Researcher: The target is immunity protein 22 of a polymorphic toxin system from Actinomycetes.

Target sequence: MTNTGIFTQSAASVLQDVEEFYFGGALPWYHGSKLTEDGLHVSITLDDPESDDESKTKDYELSAAQIKEAFRKAKQKGYHLCCSAAIESEQLGFGCVQDLDIILQTACYGELVFG

Starting minibinder sequence: SYVIARMRRYMENGDYSSLISLMIEAVREYELEGAKALINRLLNFRDLLEEAESEKKYRRRAKYLREFAEEIREKIREAEQ

Here is the predicted structure of the unmutated complex.
Amino acid sequence: MTNTGIFTQSAASVLQDVEEFYFGGALPWYHGSKLTEDGLHVSITLDDPESDDESKTKDYELSAAQIKEAFRKAKQKGYHLCCSAAIESEQLGFGCVQDLDIILQTACYGELVFG
Amino acid sequence: SYVIARMRRYMENGDYSSLISLMIEAVREYELEGAKALINRLLNFRDLLEEAESEKKYRRRAKYLREFAEEIREKIREAEQ
């Protein structure tokens, strides 16, 4: 049963949802995602918040487990999520682009950095 | 328009609290696509600016808020067409 929310989603399905999301330039700190060759991680390219060079980016490798945990953490931290109920009842890909961004920043940075 | 000019003045003056409040009002009034998500993001920006523990973090967060504000201004222009 793979359709009962993010916490029961298969790892492959979670990673596919991340890779298939199109952010469309609405998130200037986000520069892309792709599955790793082993199919077990997604590589996320984001601005590097530790760098004084605003153009510097960093690649973050995430497992599906890290993405699921980041969703729990984002909720625990009280970040304003728009479609968290759909993520909890269906799957990650039923969230909006803003929710996925909050989850990815939480996974990559440990906290929301870029609103 | 009036809203777009006010947004520019708040950005120029660094009055991000007023900028965020104005943008939330505008998102609702113009019924912009994805309004709930846009407002949630603005509330996150407000919280992040209030919580910034260093000037470096504050300036970077303010920079991204200004970039987001430009996106909102463009959506308002499109809605006014």

Modeller: All structures and binding changes here are computed predictions, not laboratory measurements.

Researcher: Are the binder replacements A37E and Y64W likely to strengthen binding?

Modeller: No, they are predicted to weaken it greatly. In the starting design, A37 rests against target Q98, while Y64 sits among target P28, W29 and F114 and hydrogen-bonds to target D47. The variant has no reliable pose. Tryptophan is bulkier and lacks tyrosine's hydroxyl, and glutamate puts a charge where a methyl group fits, so either could be responsible.

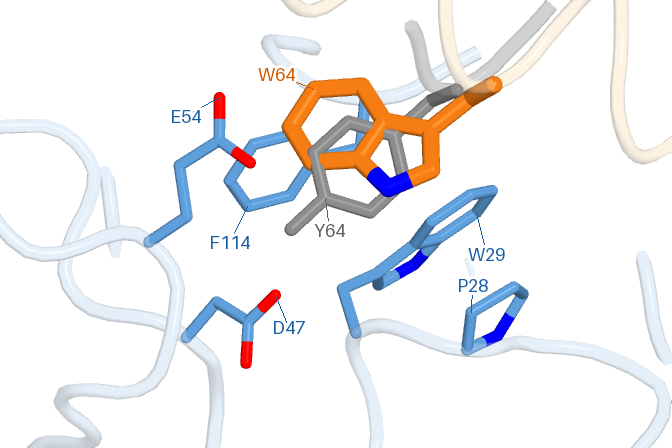
Y64W near target P28, W29, D47 and F114, with the old side chain gray, the new one orange and target residues blue. Here and below, any dashes link polar atoms that lie close in one sampled model; the text follows the consensus of the predictions, so the two can differ.

Researcher: Is it true that R41H with L48Q would leave binding unaffected?

Modeller: No, predicted binding drops sharply. R41 hydrogen-bonds to the target's A26 backbone and lies against its W29 and Q98, while L48 touches target L112. The variant cannot be placed with confidence. Histidine may lack arginine's reach, and polar glutamine may suit a hydrophobic contact poorly.

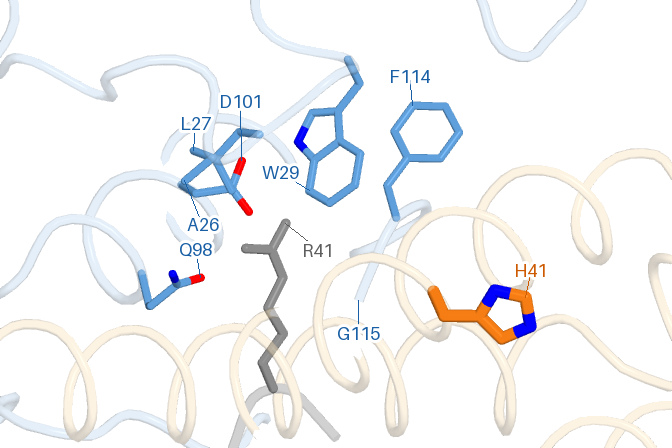
R41H, overlaid on the earlier pose, near target A26, W29 and Q98.

Researcher: Does the R60A and Y64D variant bind more tightly or more loosely than the current lead?

Modeller: Far more loosely, by prediction, and its position is uncertain. Alanine cannot supply R60's hydrogen bonds to the target backbone at D48, P49 and S51. Aspartate removes the Y64 ring and would bring a negative charge near target D47, which could repel it.

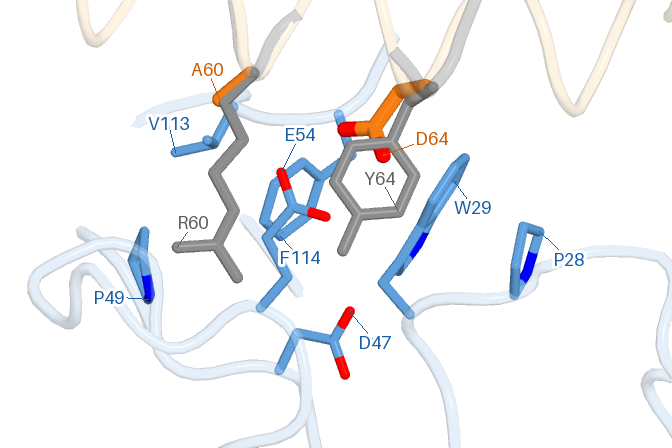
Y64D and R60A, overlaid on the earlier pose, near target W29, D47, P49 and F114.

Researcher: Rate N44Y with Y64R as positive, negative or null for affinity.

Modeller: Strongly negative in the prediction, with no dependable pose. N44 hydrogen-bonds to the target's H80 backbone and fits against its H80, L112 and G115, where tyrosine may be too large. Tryptophan, aspartate and arginine at binder position 64 all appear in poor variants, suggesting that tyrosine's ring and hydroxyl suit the site, although each has a companion replacement.

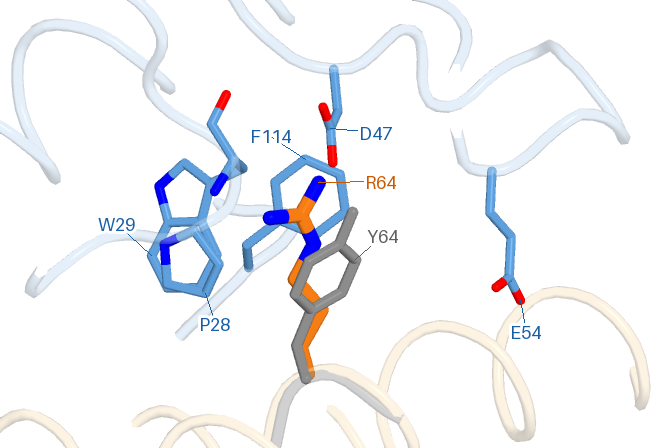
Y64R, overlaid on the earlier pose, near target P28, W29, D47 and F114.

Researcher: Would the binder bind better or worse after N40A and K57L?

Modeller: Better, as modelled, and this becomes the current lead. A40 keeps the contact with target H80 using a smaller, nonpolar side chain. L57 gives up lysine's salt bridge to target E111 and only grazes target V113, while binder N44 loses touch with target G115. These contacts do not readily explain the gain.

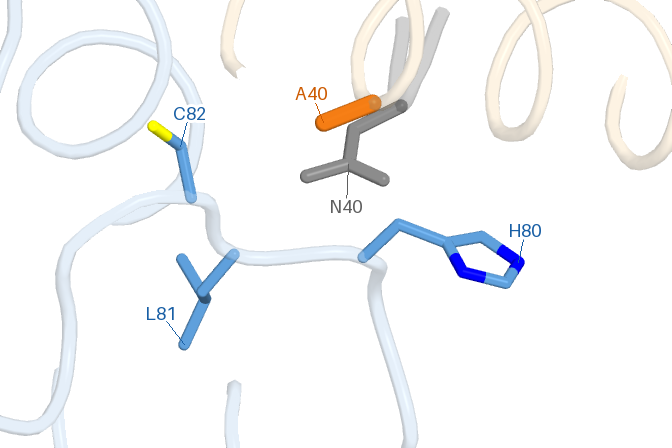
N40A beside target H80, L81 and C82.

Researcher: Is R41Q with L48S likely to strengthen binding from there?

Modeller: No, a large loss is expected. In the current lead, R41 hydrogen-bonds to the target backbone at A26 and G115, and L48 lies along target L112, V113 and F114. No trustworthy pose emerges for the variant. Glutamine gives up charge and length, and serine most of leucine's nonpolar surface, plausibly loosening both attachments.

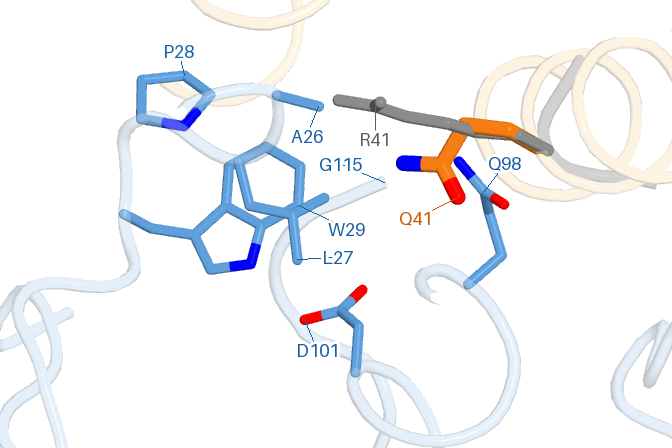
R41Q near target A26, Q98 and G115.

Researcher: Would N44L with L48F leave binding unaffected?

Modeller: No, computed binding falls steeply, and the new contacts are uncertain. Leucine's side chain cannot reproduce N44's hydrogen bond to the target's H80 backbone. Phenylalanine keeps position 48 hydrophobic, but its rigid ring may fit poorly along target L112 to F114.

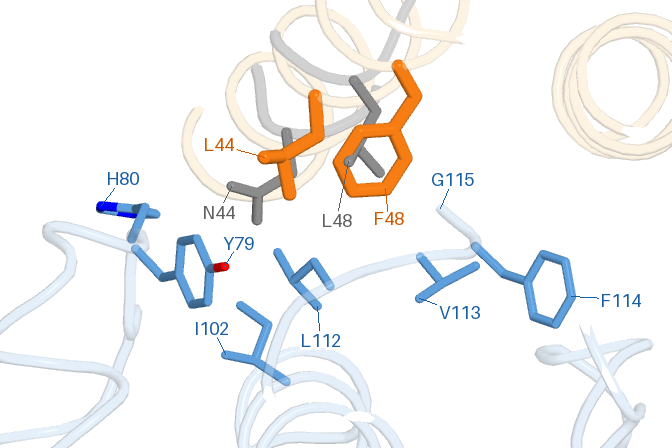
L48F and N44L near target H80, L112, V113 and F114.

Researcher: Does the L48Y and K56H variant bind more tightly or more loosely than the current lead?

Modeller: More loosely, according to the prediction. Y48 meets target Y79 instead of the L112 to F114 stretch. H56 trades the salt bridge with target D52 for packing on target S51 and D52 and a hydrogen bond to the S51 backbone. Binder R41 and R60 each lose a hydrogen bond to the target backbone, and a new salt bridge from binder K63 to target E54 apparently cannot compensate.

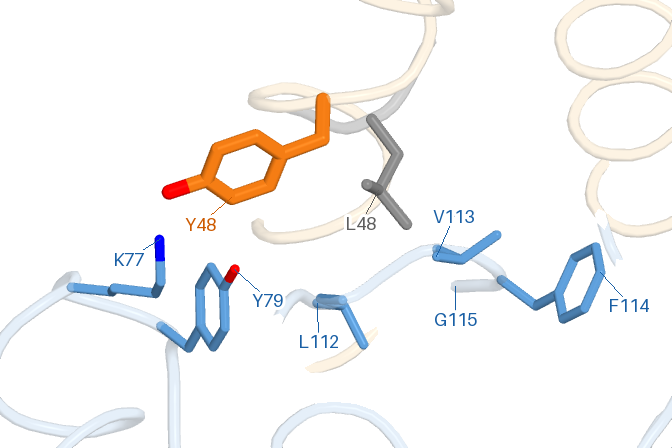
L48Y near target Y79, L112, V113 and F114.

Researcher: Rate A40N with F45Y as positive, negative or null for affinity.

Modeller: Negative, as computed. The restored N40 still touches target H80, and Y45 touches target G115 just as phenylalanine does. Both replacements add polarity, but the unchanged contacts leave the loss unexplained.

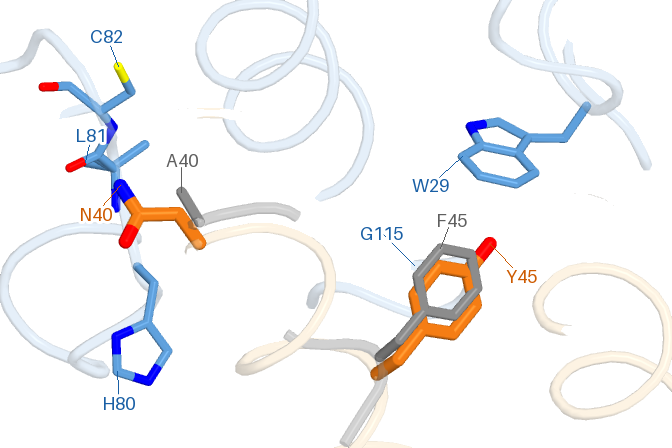
A40N and F45Y near target H80, C82 and G115.

Researcher: Would binding be better or worse after L57Y and R60N?

Modeller: Much worse in the prediction, with no convincing pose. In the current lead, L57 only brushes target V113, whereas R60 forms a salt bridge with target D47, hydrogen-bonds to the target's E54 backbone and leans on its F114. Short, neutral asparagine seems ill suited to that job, though the bulkier Y57 may contribute.

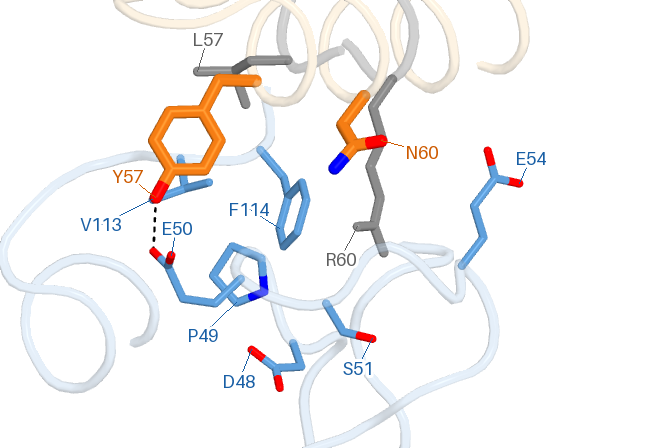
R60N and L57Y near target D48, E54, V113 and F114.

Researcher: Is R41Y with F45H likely to strengthen binding?

Modeller: No, it is predicted to weaken it severely, leaving the pose in doubt. Tyrosine probably cannot match R41's hydrogen bonds to the target backbone at A26 and G115. Histidine also offers target G115 a smaller, more polar ring than F45 does.

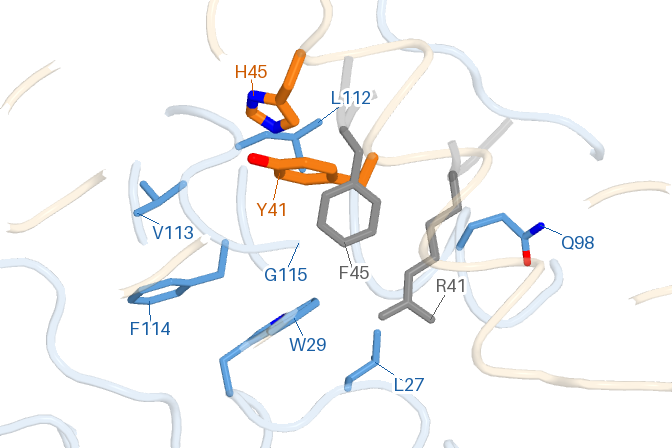
R41Y and F45H near target W29, Q98 and G115.

Researcher: Is it true that E31A with F45W would leave binding unaffected?

Modeller: No, predicted binding rises greatly, making this the current lead. F45 touches only target G115, while W45 spans target W29, F114 and G115 and hydrogen-bonds to the G115 backbone. Binder R60 loses its contact with target F114. Loop position 31 has no lasting target contact before or after, so tryptophan's broad ring and NH donor are the likelier explanation, although this step does not separate the replacements.

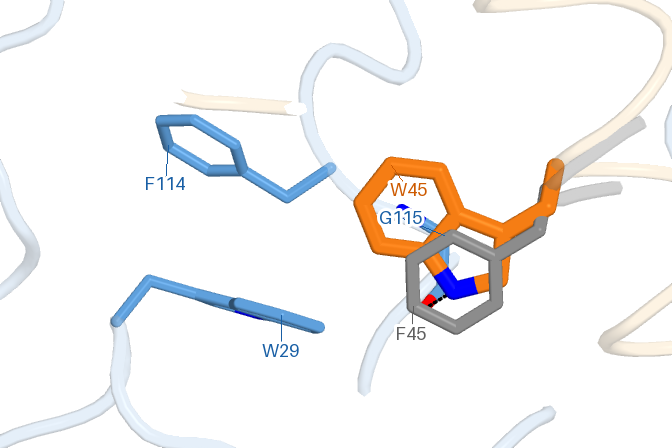
F45W beside target W29, F114 and G115.

Researcher: Does the G14E and E50R variant bind more tightly or more loosely than that?

Modeller: Far more loosely, as modelled. Neither binder position, 14 in a loop or 50 in helix 3, steadily touches the target in either design. Yet binder R41 and W45 lose their hydrogen bonds to target G115, and target F114 loses binder L48 while regaining binder R60. The effect appears indirect, and its cause is unclear.

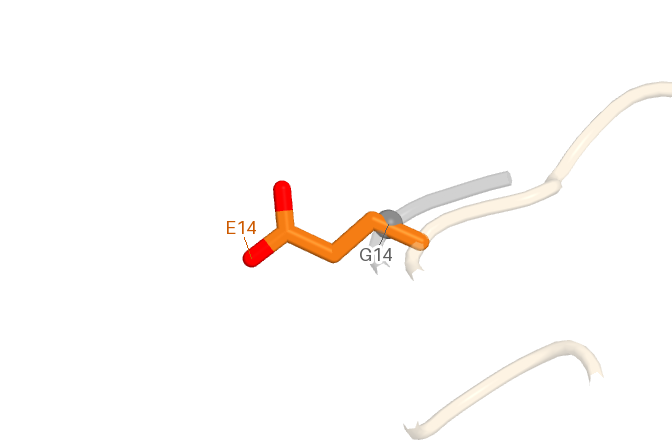
G14E, with no target residue close enough to be drawn.

Researcher: Rate E53P with R73I as positive, negative or null for affinity.

Modeller: Positive, by prediction, so both join the current lead. Neither position holds a steady target contact before or after. Binder R61 gains contact with target F114, while W45 leaves target W29 and L48 leaves target L112. Proline might stiffen the loop before helix 4, and isoleucine might alter that helix's packing, but the contacts give no clear answer.

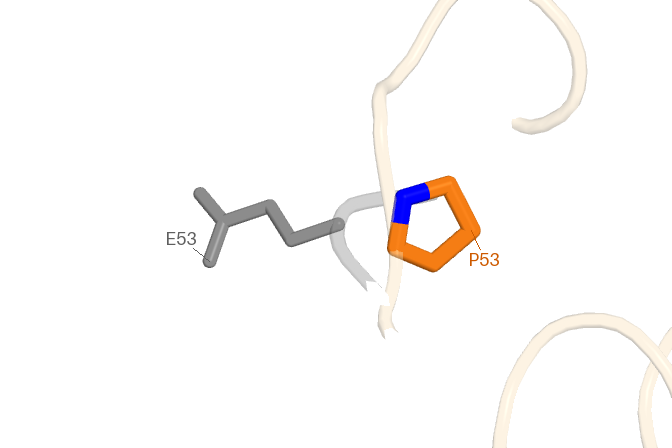
E53P, with no target residue near enough to show.

Researcher: Would the binder bind better or worse after R60N and E67L?

Modeller: It is expected to bind much worse. N60 hydrogen-bonds to the target's P49 backbone but gives up the salt bridge with target D47 and the bond to the target's D48 backbone. L67 sits more fully against target P28, and binder R41 gains polar links to target Q98 and D101. However, W45 loses its hydrogen bond to target G115, and L48 shifts from target V113 and F114 to L112. R60 may help hold the wider interface in register.

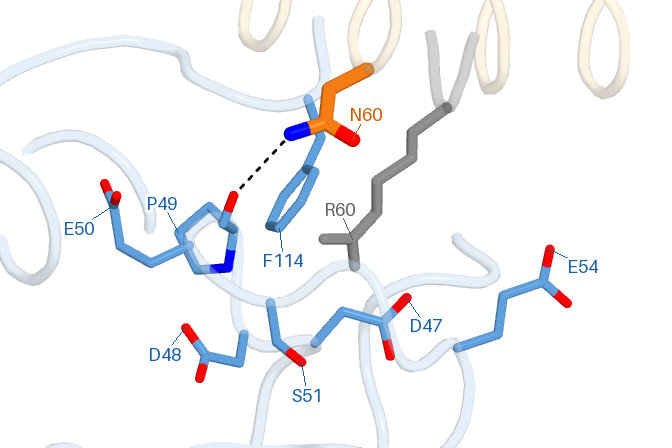
R60N near target D47, D48, P49 and E54.

Researcher: Is W45S with R61M likely to strengthen binding?

Modeller: No, the prediction is far weaker binding, without a settled pose. W45 and R61 both lie against target F114 and hydrogen-bond to the target backbone, at G115 and V113 respectively. Serine lacks the ring and methionine lacks a side-chain donor, so both probably loosen the hold on the target's tail.

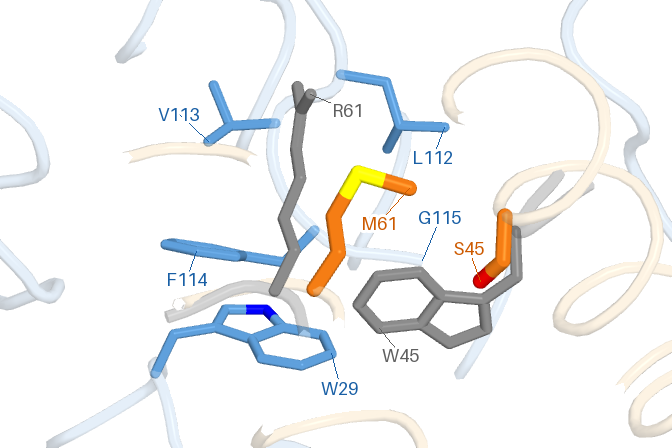
W45S and R61M, overlaid on the earlier pose, near target V113, F114 and G115.

Researcher: Would K36D with W45F leave binding unaffected?

Modeller: No, modelled binding drops heavily. D36 loses lysine's hydrogen bond to the target's C82 backbone and scarcely reaches that residue. F45 still touches target G115 but loses the hydrogen bond and the contact with target F114. Binder R41, R60 and R61 also lose interactions, although L48 and R60 regain some packing. This fits a preference for tryptophan, but K36D may share the blame.

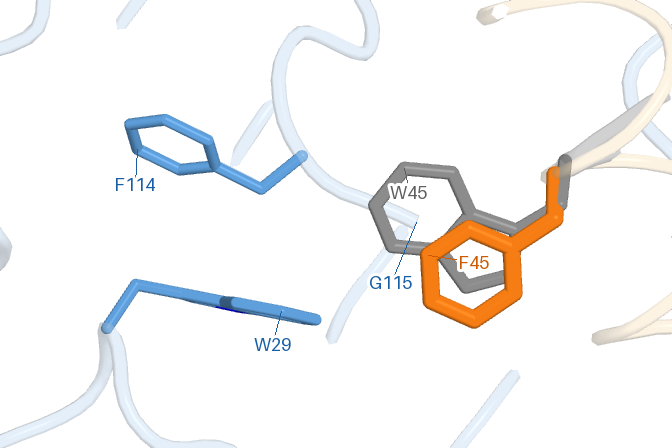
W45F beside target W29, F114 and G115.

Researcher: Which design is best overall?

Modeller: The one carrying E31A, N40A, F45W, E53P, K57L and R73I. It is predicted to bind far better than the start, with a confidently modelled interface.

Final sequence: SYVIARMRRYMENGDYSSLISLMIEAVREYALEGAKALIARLLNWRDLLEEAPSEKLYRRRAKYLREFAEEIIEKIREAEQ

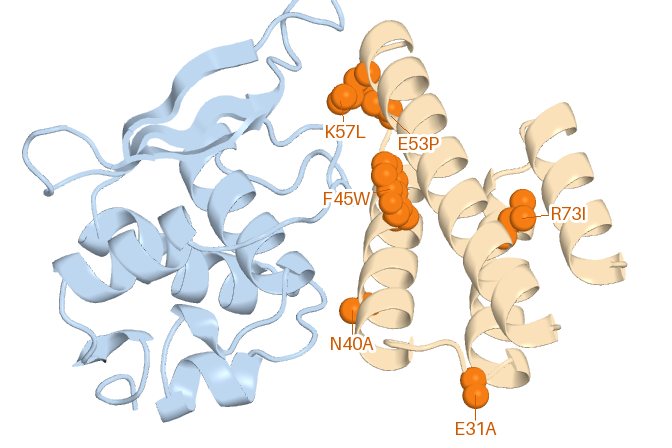
The final complex, with the target pale blue, the binder pale orange and side chains that differ from the start as orange spheres.

Researcher: What does this target want from a binder?

Modeller: The predictions favor hydrogen bonds to its exposed backbone, backed by nonpolar packing around its tail, L112 to G115. Because the replacements come in pairs, individual preferences are inferences.

On binder helix 3, they favor a broad ring with a donor at W45, a long positive donor at R41 and an aliphatic side chain at L48, all meeting that tail. Compact, polar N44, small A40 and long K36 engage the target's H80 to C82 loop. On helix 4, they favor positive K56 and R60 facing target D52 and D47, R61 reaching the target's V113 backbone, and Y64 offering its ring to target P28, W29 and F114 and its hydroxyl to target D47.

They argue against shortening or neutralizing those arginines, shrinking W45, replacing N44 or Y64, and putting polar or aromatic residues at position 48. Positions that never touch the target also need care, since replacements there can move predicted binding either way.